Designing an antibody Fv against excinuclease ABC subunit C

Target, bacterial excinuclease ABC subunit C (possibly a single domain of it): MFIVYILFSETIDMYYVGHTANIKDRLVRHNQGRSKSTKRGIPWRLMYSESFKTKPEAYQREMQIKKKKSRKYIENLINSSE

Starting Fv: VH: EVKLHQSGAELVNPGASVKISCKAPGYTFKRSKIEWVKQRPGHGLEWIGEIRAGDGKTNYNEKFKDKATFTADTSSNTAYMQLSSLTSDDSAVYYCAKNRFDYWGQGTTVTVSS VL: DIELTQSPSSMYASLGERVTITCKASQDVKNNFNWFQQKPGKSPKTLIYHAAILFDGVPSRFSGSGSGQDYSLIISSLEFEDMGIYYCLQYRKNTATFGGGTKLELK

Predicted starting complex, target first:
């Protein structure tokens, strides 16, 4: 099982989109400063998750979200999943 | 550290109104949702509604739509809840919370007297 | 409206015991689900968010599980400081609903 996730940082007021097989482990790794792209935004909070059976499906979904290049799209996705 | 600070306890007469403040720190206030929660003595928690601080959009629990009014002031990083036409059923502790209930204020006790 | 049925309403447990508190939603809430602890005279404190993610600073003996309509809070080994009232919350479809609470008392 693979998870597409969206994180939020209050520190820098930004979202981060990724995928992982283990969301709990990945969130810990981001908050330990082990990823250059998210280091300046620590601490990160999980806002959205979506599960897929295969890695290619998760990757495609992640890229679909990223291609929007829209904070409003991300916020609408988060709100509609609520 | 995210700390929410609420205004002090209120003792008010029936029929009056009260306005509770909730000060939230940081530059992210304008992008925050502030939640409001009621807890009567010996009762559980009850969601009143929320306000999006940056644009003032509100979303009320239908039960409280005619009781509570939310506002927010981004220049002071403060959200407000006004409760109108107070009755004894409105006597409670009222909480604000931020970012999907991640952080809570200390509570404001409202007591409606005779 | 989404209803939450939290069980049990109260319980006694011994130090070191595994404690499970459950909450059932009337609809799928897609892991938009939190757990809180409230001690007497204090505001609620977040334990678990997004069904199973431990909030910062919360001891690892707390865990959350579930999906869809069925969610659980688990304390793997009860400590004295864990006494209090526990609430579940759903926040799906622009609404929020708290469960009725579970009072956890030392046996």
């Amino acid at each position: 099982m693979f998870i597409v996730y969206i994180l939020f940082s209050e520190t820098i007021d930004m979202y981060y989109v990724g995928h992982t097989a283990n969301i709990k482990d990945r969130l810990v790794r981001h908050n330990q400063g082990r990823s250059k792209s998210t280091k300046r935004g620590i601490p990160w909070r999980l806002m959205y998750s979506e599960s897929f059976k295969t890695k290619p499906e998760a990757y495609q979904r992640e890229m679909q979200i990223k291609k929007k290049k829209s904070r409003k799209y991300i916020e609408n996705l988060i709100n509609s999943s609520e | 550290e995210v700390k929410l600070h609420q205004s002090g306890a209120e003792l008010v007469n029936p029929g009056a109104s009260v306005k509770i403040s909730c000060k939230a720190p940081g530059y992210t206030f304008k992008r925050s949702k502030i939640e409001w929660v009621k807890q009567r003595p010996g009762h559980g928690l009850e969601w009143i509604g929320e306000i999006r601080a940056g644009d003032g959009k509100t979303n009320y629990n239908e039960k409280f739509k005619d009781k509570a009014t939310f506002t927010a002031d981004t220049s002071s990083n403060t959200a407000y809840m006004q409760l109108s036409s107070l009755t004894s059923d409105d006597s409670a502790v009222y909480y604000c919370a931020k970012n999907r209930f991640d952080y809570w204020g200390q509570g404001t006790t409202v007591t409606v007297s005779s | 409206d989404i209803e939450l049925t939290q069980s049990p309403s109260s319980m006694y447990a011994s130090l070191g015991e595994r404690v499970t508190i459950t909450c059932k939603a009337s609809q799928d809430v897609k892991n938009n689900f939190n757990w809180f602890q409230q001690k007497p005279g204090k505001s609620p404190k977040t334990l678990i968010y997004h069904a199973a993610i431990l909030f910062d600073g919360v001891p690892s003996r707390f865990s959350g599980s579930g999906s869809g309509q069925d969610y659980s809070l688990i304390i793997s080994s009860l400590e004295f400081e864990d006494m209090g009232i526990y609430y579940c919350l759903q926040y799906r479809k622009n609404t929020a609903t708290f469960g009725g609470g579970t009072k956890l008392e030392l046996k």

The site includes the target's F8 to Y15 stretch, the strand around R45, L46 and M47, and the C-terminal region from R71 onward. Initially, heavy-chain loops meet charged residues such as E10, D13 and R45, while the light chain lies against L46. Binder residues carry H: (heavy) or L: (light) and are numbered sequentially along each chain; unprefixed residues are the target's. Every structure and binding outcome here is computed, not measured.

1. The first design combines R to S at position H:31, R to Y at position H:100 and F to L at position L:33. Predicted binding is improved, making this the running best. The arginines had formed salt bridges with D13 and E82, but also sat near the positive R71 and R45. Now H:S31 rests against D13, H:Y100 against M47, and H:R52 pairs with E75. Position L:33 makes no consistent contact either way. Less charge repulsion may help, though no replacement is tested alone.

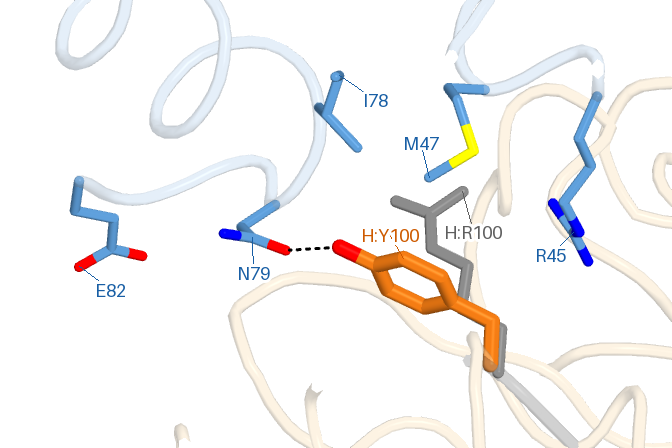
R to Y at position H:100 near R45, M47 and E82, with the old side chain gray, the new one orange and target residues blue. In every panel, a dashed line is a polar contact in that particular model; the text counts only contacts that most of the models share.

2. A to E at position L:52, in CDR-L2, scores below the running best. The alanine only grazes K24, whereas glutamate lies against it and forms a salt bridge. The contacts do not explain the drop.

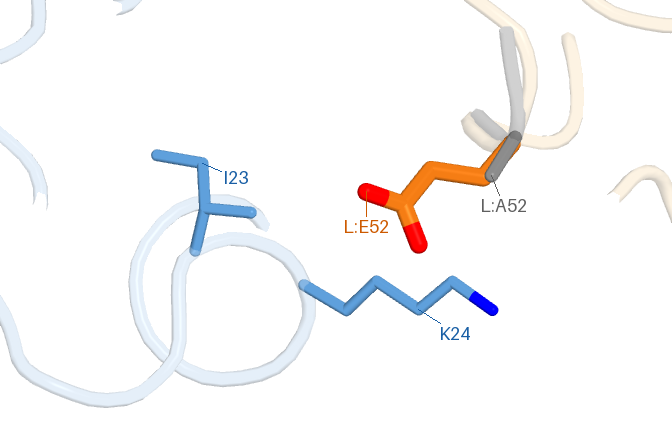
A to E at position L:52, with I23 and K24.

3. S to R at position H:32, in CDR-H1, is expected to reduce affinity. Serine has no lasting contact, while arginine reaches F8 and hydrogen-bonds to Y15. H:Y27 also gains contacts, but the H:R52–E75 and H:K98–E10 salt bridges disappear. In this setting, the trade appears unfavorable.

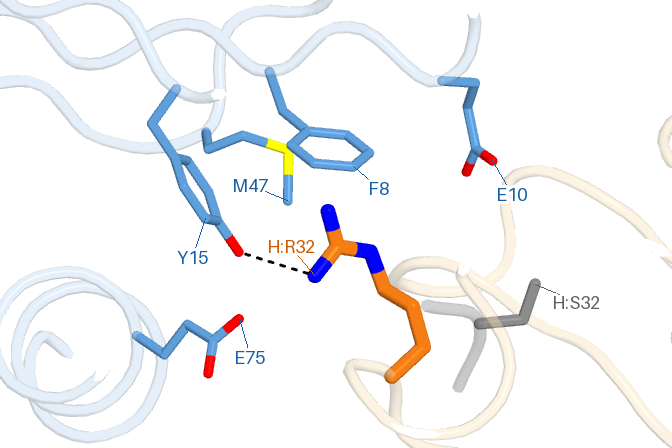
S to R at position H:32, with F8, E10 and Y15.

4. This design has Y to G at position H:27, S to V at position H:31 and K to N at position H:33. It scores far below the running best. The old residues lay against D13 (H:S31) or brushed E10 (H:Y27) and N79 (H:K33). The variant cannot be placed reliably on the target, so the cause stays open.

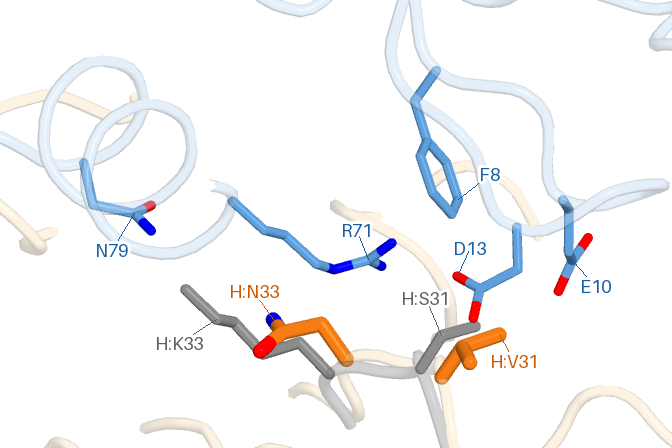
S to V at position H:31 and K to N at position H:33, with D13 and N79.

5. With I to L at position L:53, in CDR-L2, predicted binding is greatly reduced. Isoleucine touches only L46, and leucine adds K24 and L27. That looks like a reasonable hydrophobic fit, leaving the loss unexplained.

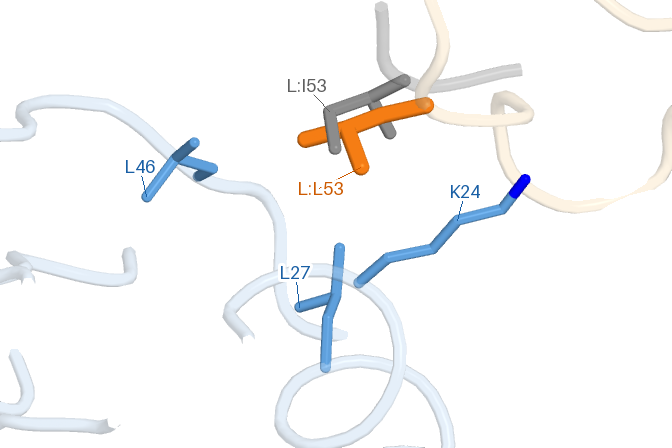
I to L at position L:53, with K24, L27 and L46.

6. Next come K to P at position H:33, Y to V at position H:100 and N to S at position L:94. The design is inferior by the score. H:V100 sits against R45 instead of M47, proline loses the faint N79 contact, and L:S94 still only skims N79. The H:R52–E75 bridge also goes. Losing aromatic packing on methionine is one plausible cost.

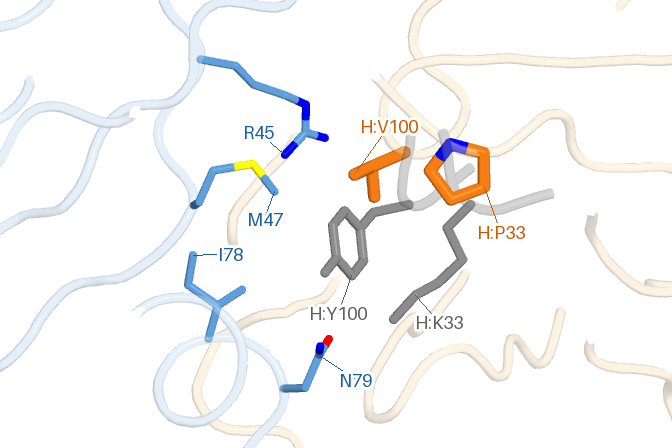
Y to V at position H:100 and K to P at position H:33, with R45, M47 and N79.

7. S to R at position H:32 and I to L at position L:53 return, alongside D to T at position L:56. Together they are expected to enhance affinity, and the design becomes the running best. The Fv shifts on the target. H:R32 hydrogen-bonds to Y15 and lies against M47, L:L53 covers K24, L27 and L46, and L:T56 meets P43, where aspartate had no stable contact.

The salt bridges lost in design 3 are lost here too, so their absence alone cannot explain that result. Two individually unfavorable replacements may suit the shifted pose, or the threonine may outweigh them.

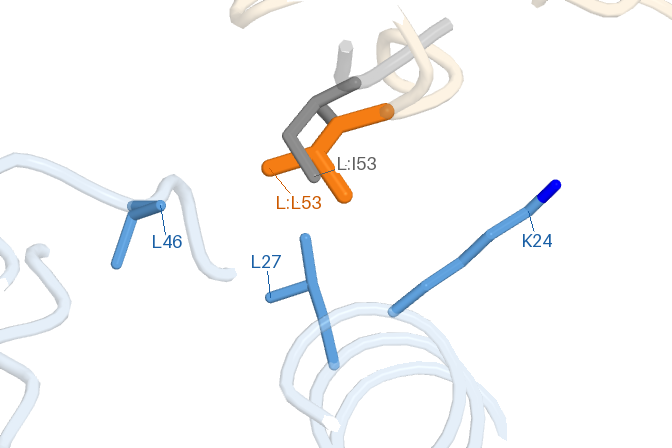
I to L at position L:53, with K24, L27 and L46.

8. Y to K at position H:27 scores above the running best and takes its place. Tyrosine rested on D13, while lysine lies along both I12 and D13. Neighboring H:T28 gains contact with D13 and a hydrogen bond to E10, although some contacts with E75, I78 and E82 vanish. A flexible, positive side chain probably suits this acidic stretch, even without a modelled salt bridge.

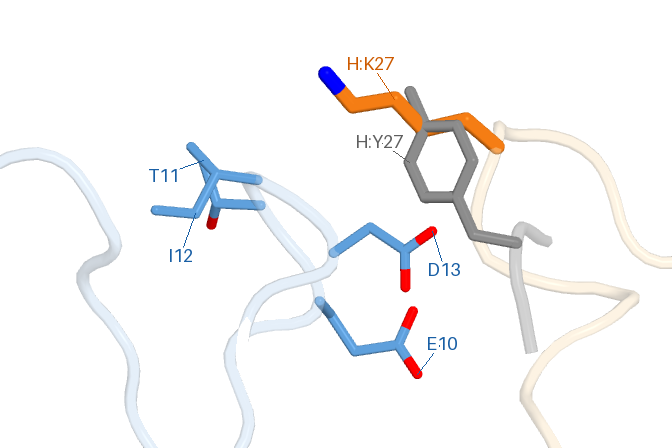
Y to K at position H:27, with E10, I12 and D13.

9. T to V at position L:56 leaves predicted binding essentially unchanged, so threonine stays. Both similarly shaped residues rest on P43, suggesting that the hydroxyl contributes little.

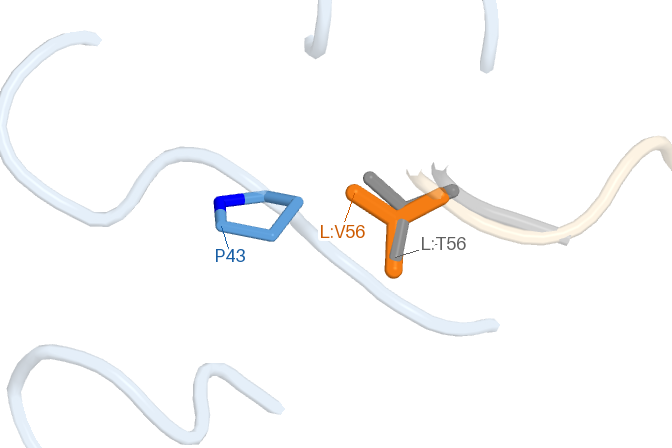
T to V at position L:56, with P43.

10. The replacements are S to H at position H:31, R to D at position H:32 and K to S at position H:33. Predicted binding is sharply reduced. In the running best, H:S31 hydrogen-bonds to R71, H:R32 engages F8 and Y15, and H:K33 brushes N79. No dependable binding mode emerges for the variant. Aspartate near the acidic E10 could be a problem, but its effect is not isolated.

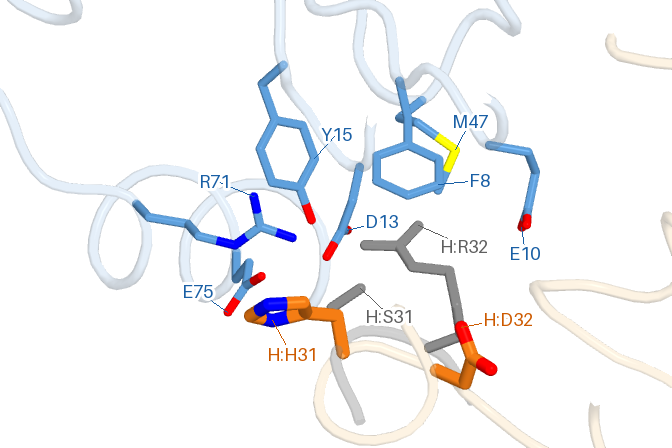
S to H at position H:31 and R to D at position H:32, overlaid on the earlier design's pose, with F8, E10, Y15 and R71.

11. Y to N at position H:100, in CDR-H3, is inferior by the score. The ring's packing against M47 gives way to a glancing contact with R45. Despite gains elsewhere, H:K27 leaves I12 and H:T28 leaves E10. As with valine in design 6, a smaller side chain seems unable to do the tyrosine's job.

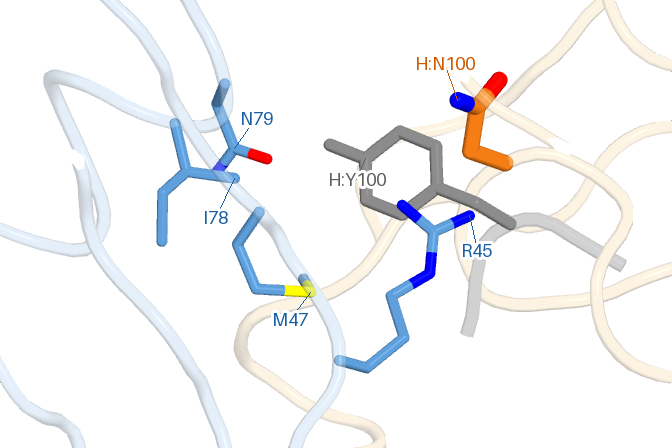
Y to N at position H:100, with R45 and M47.

12. Combining S to G at position H:31, K to T at position H:98 and Y to S at position L:49 is expected to reduce affinity greatly. The old side chains supplied a hydrogen bond to R71, a salt bridge with E10, and the framework tyrosine's grip on R45 and L46. The variant's placement is uncertain, and the three effects cannot be separated.

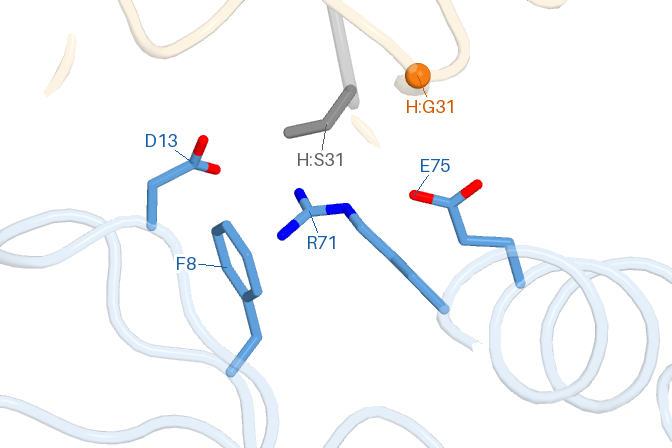
S to G at position H:31, with D13 and R71.

13. T to W at position H:28 scores well below the running best. Threonine nestles against F8, E10 and D13, hydrogen-bonding to E10, whereas tryptophan keeps only D13. H:K27 also loses I12, and H:R32 loses F8. The ring is probably too bulky for this spot.

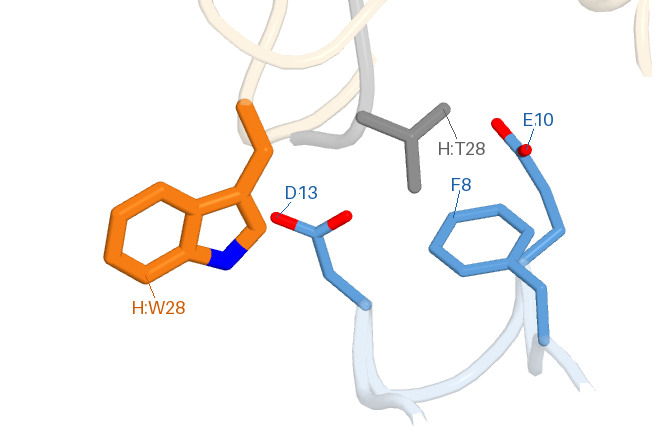
T to W at position H:28, with F8, E10 and D13.

14. This design carries T to Y at position H:28, S to H at position H:31 and N to Y at position H:99. By the score, it is far inferior. H:Y28 touches I12 and D13 but gives up F8 and E10. H:H31 hydrogen-bonds to D13 rather than R71, and H:Y99 exchanges M47 for F8 and R45. H:R32 trades its Y15 bond for a salt bridge with E10. Crowding is plausible, consistent with design 13.

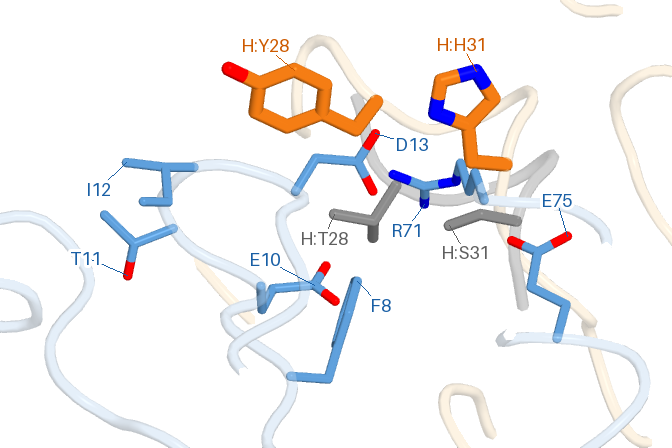
T to Y at position H:28 and S to H at position H:31, with F8, E10, D13 and R71.

15. With K to N at position H:27, R to V at position H:32 and T to M at position L:56, predicted binding is much reduced. Asparagine loses I12 and scarcely reaches D13. Valine only grazes F8 and E10 and cannot hydrogen-bond to Y15. Methionine retains P43, making the shortened heavy-chain residues the likelier cause.

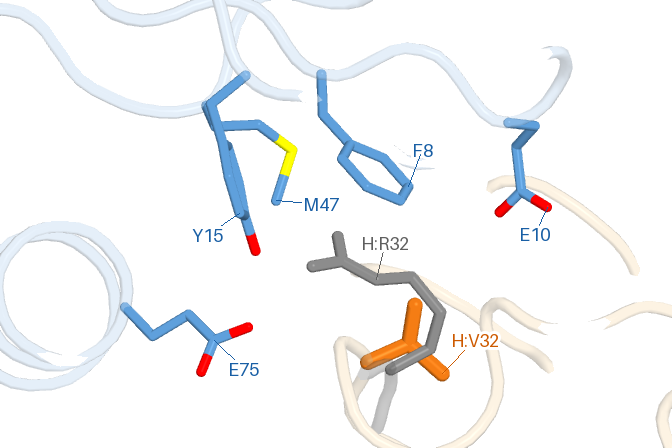
R to V at position H:32, with F8, E10 and Y15.

16. R to L at position H:32 is expected to reduce affinity substantially. Leucine settles against I78, abandoning F8 and Y15, while H:K27 loses I12 and H:T28 loses its E10 bond. Arginine's reach and hydrogen bonding apparently outweigh the like charge of nearby R71 in this pose.

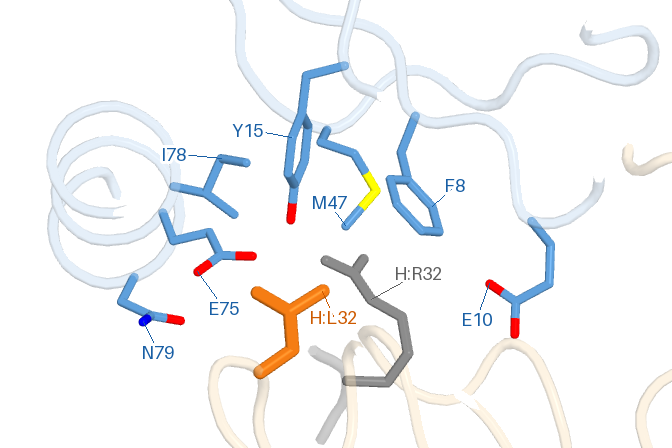
R to L at position H:32, with F8, Y15 and I78.

The overall best is design 8, which keeps the replacements from designs 1 and 7. It scores far above the start, and its interface is predicted with confidence.

Final Fv: VH: EVKLHQSGAELVNPGASVKISCKAPGKTFKSRKIEWVKQRPGHGLEWIGEIRAGDGKTNYNEKFKDKATFTADTSSNTAYMQLSSLTSDDSAVYYCAKNYFDYWGQGTTVTVSS VL: DIELTQSPSSMYASLGERVTITCKASQDVKNNLNWFQQKPGKSPKTLIYHAALLFTGVPSRFSGSGSGQDYSLIISSLEFEDMGIYYCLQYRKNTATFGGGTKLELK

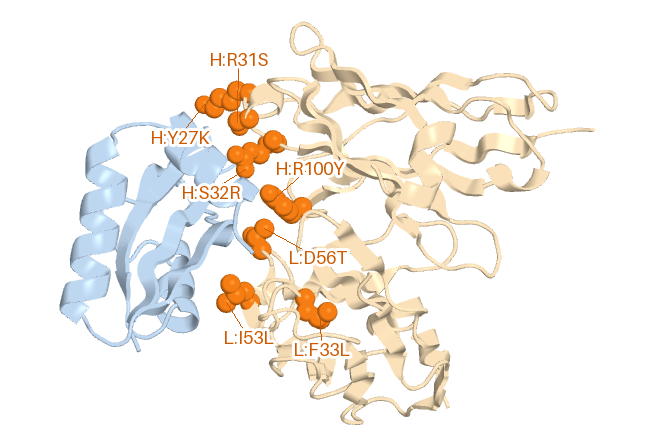
The final complex, with the target pale blue, the binder pale orange and side chains that differ from the start as orange spheres.

For this target, the predictions favor a CDR-H1 fitted closely to the F8 to Y15 stretch: a long, positive H:K27 along I12 and D13, a small, polar H:T28 at E10, and H:R32 reaching F8 and Y15. On the central strand, they favor an aromatic H:Y100 against M47.

The modelled interface also uses H:S31 at R71, H:N99 at M47, the H:K98–E10 and H:D102–R45 salt bridges, and L:Y49 and L:H50 around L46, though none is tested individually. At L:56, threonine and valine serve about equally against P43. H:R32 and L:L53 are favorable only in context, having entered together with L:T56 after each scored lower alone.

The predictions argue against bulky rings at H:28, smaller side chains at H:100, aliphatic substitutes for H:R32 in the final pose, and glutamate at L:52. An added salt bridge or extra packing does not by itself mean better predicted binding.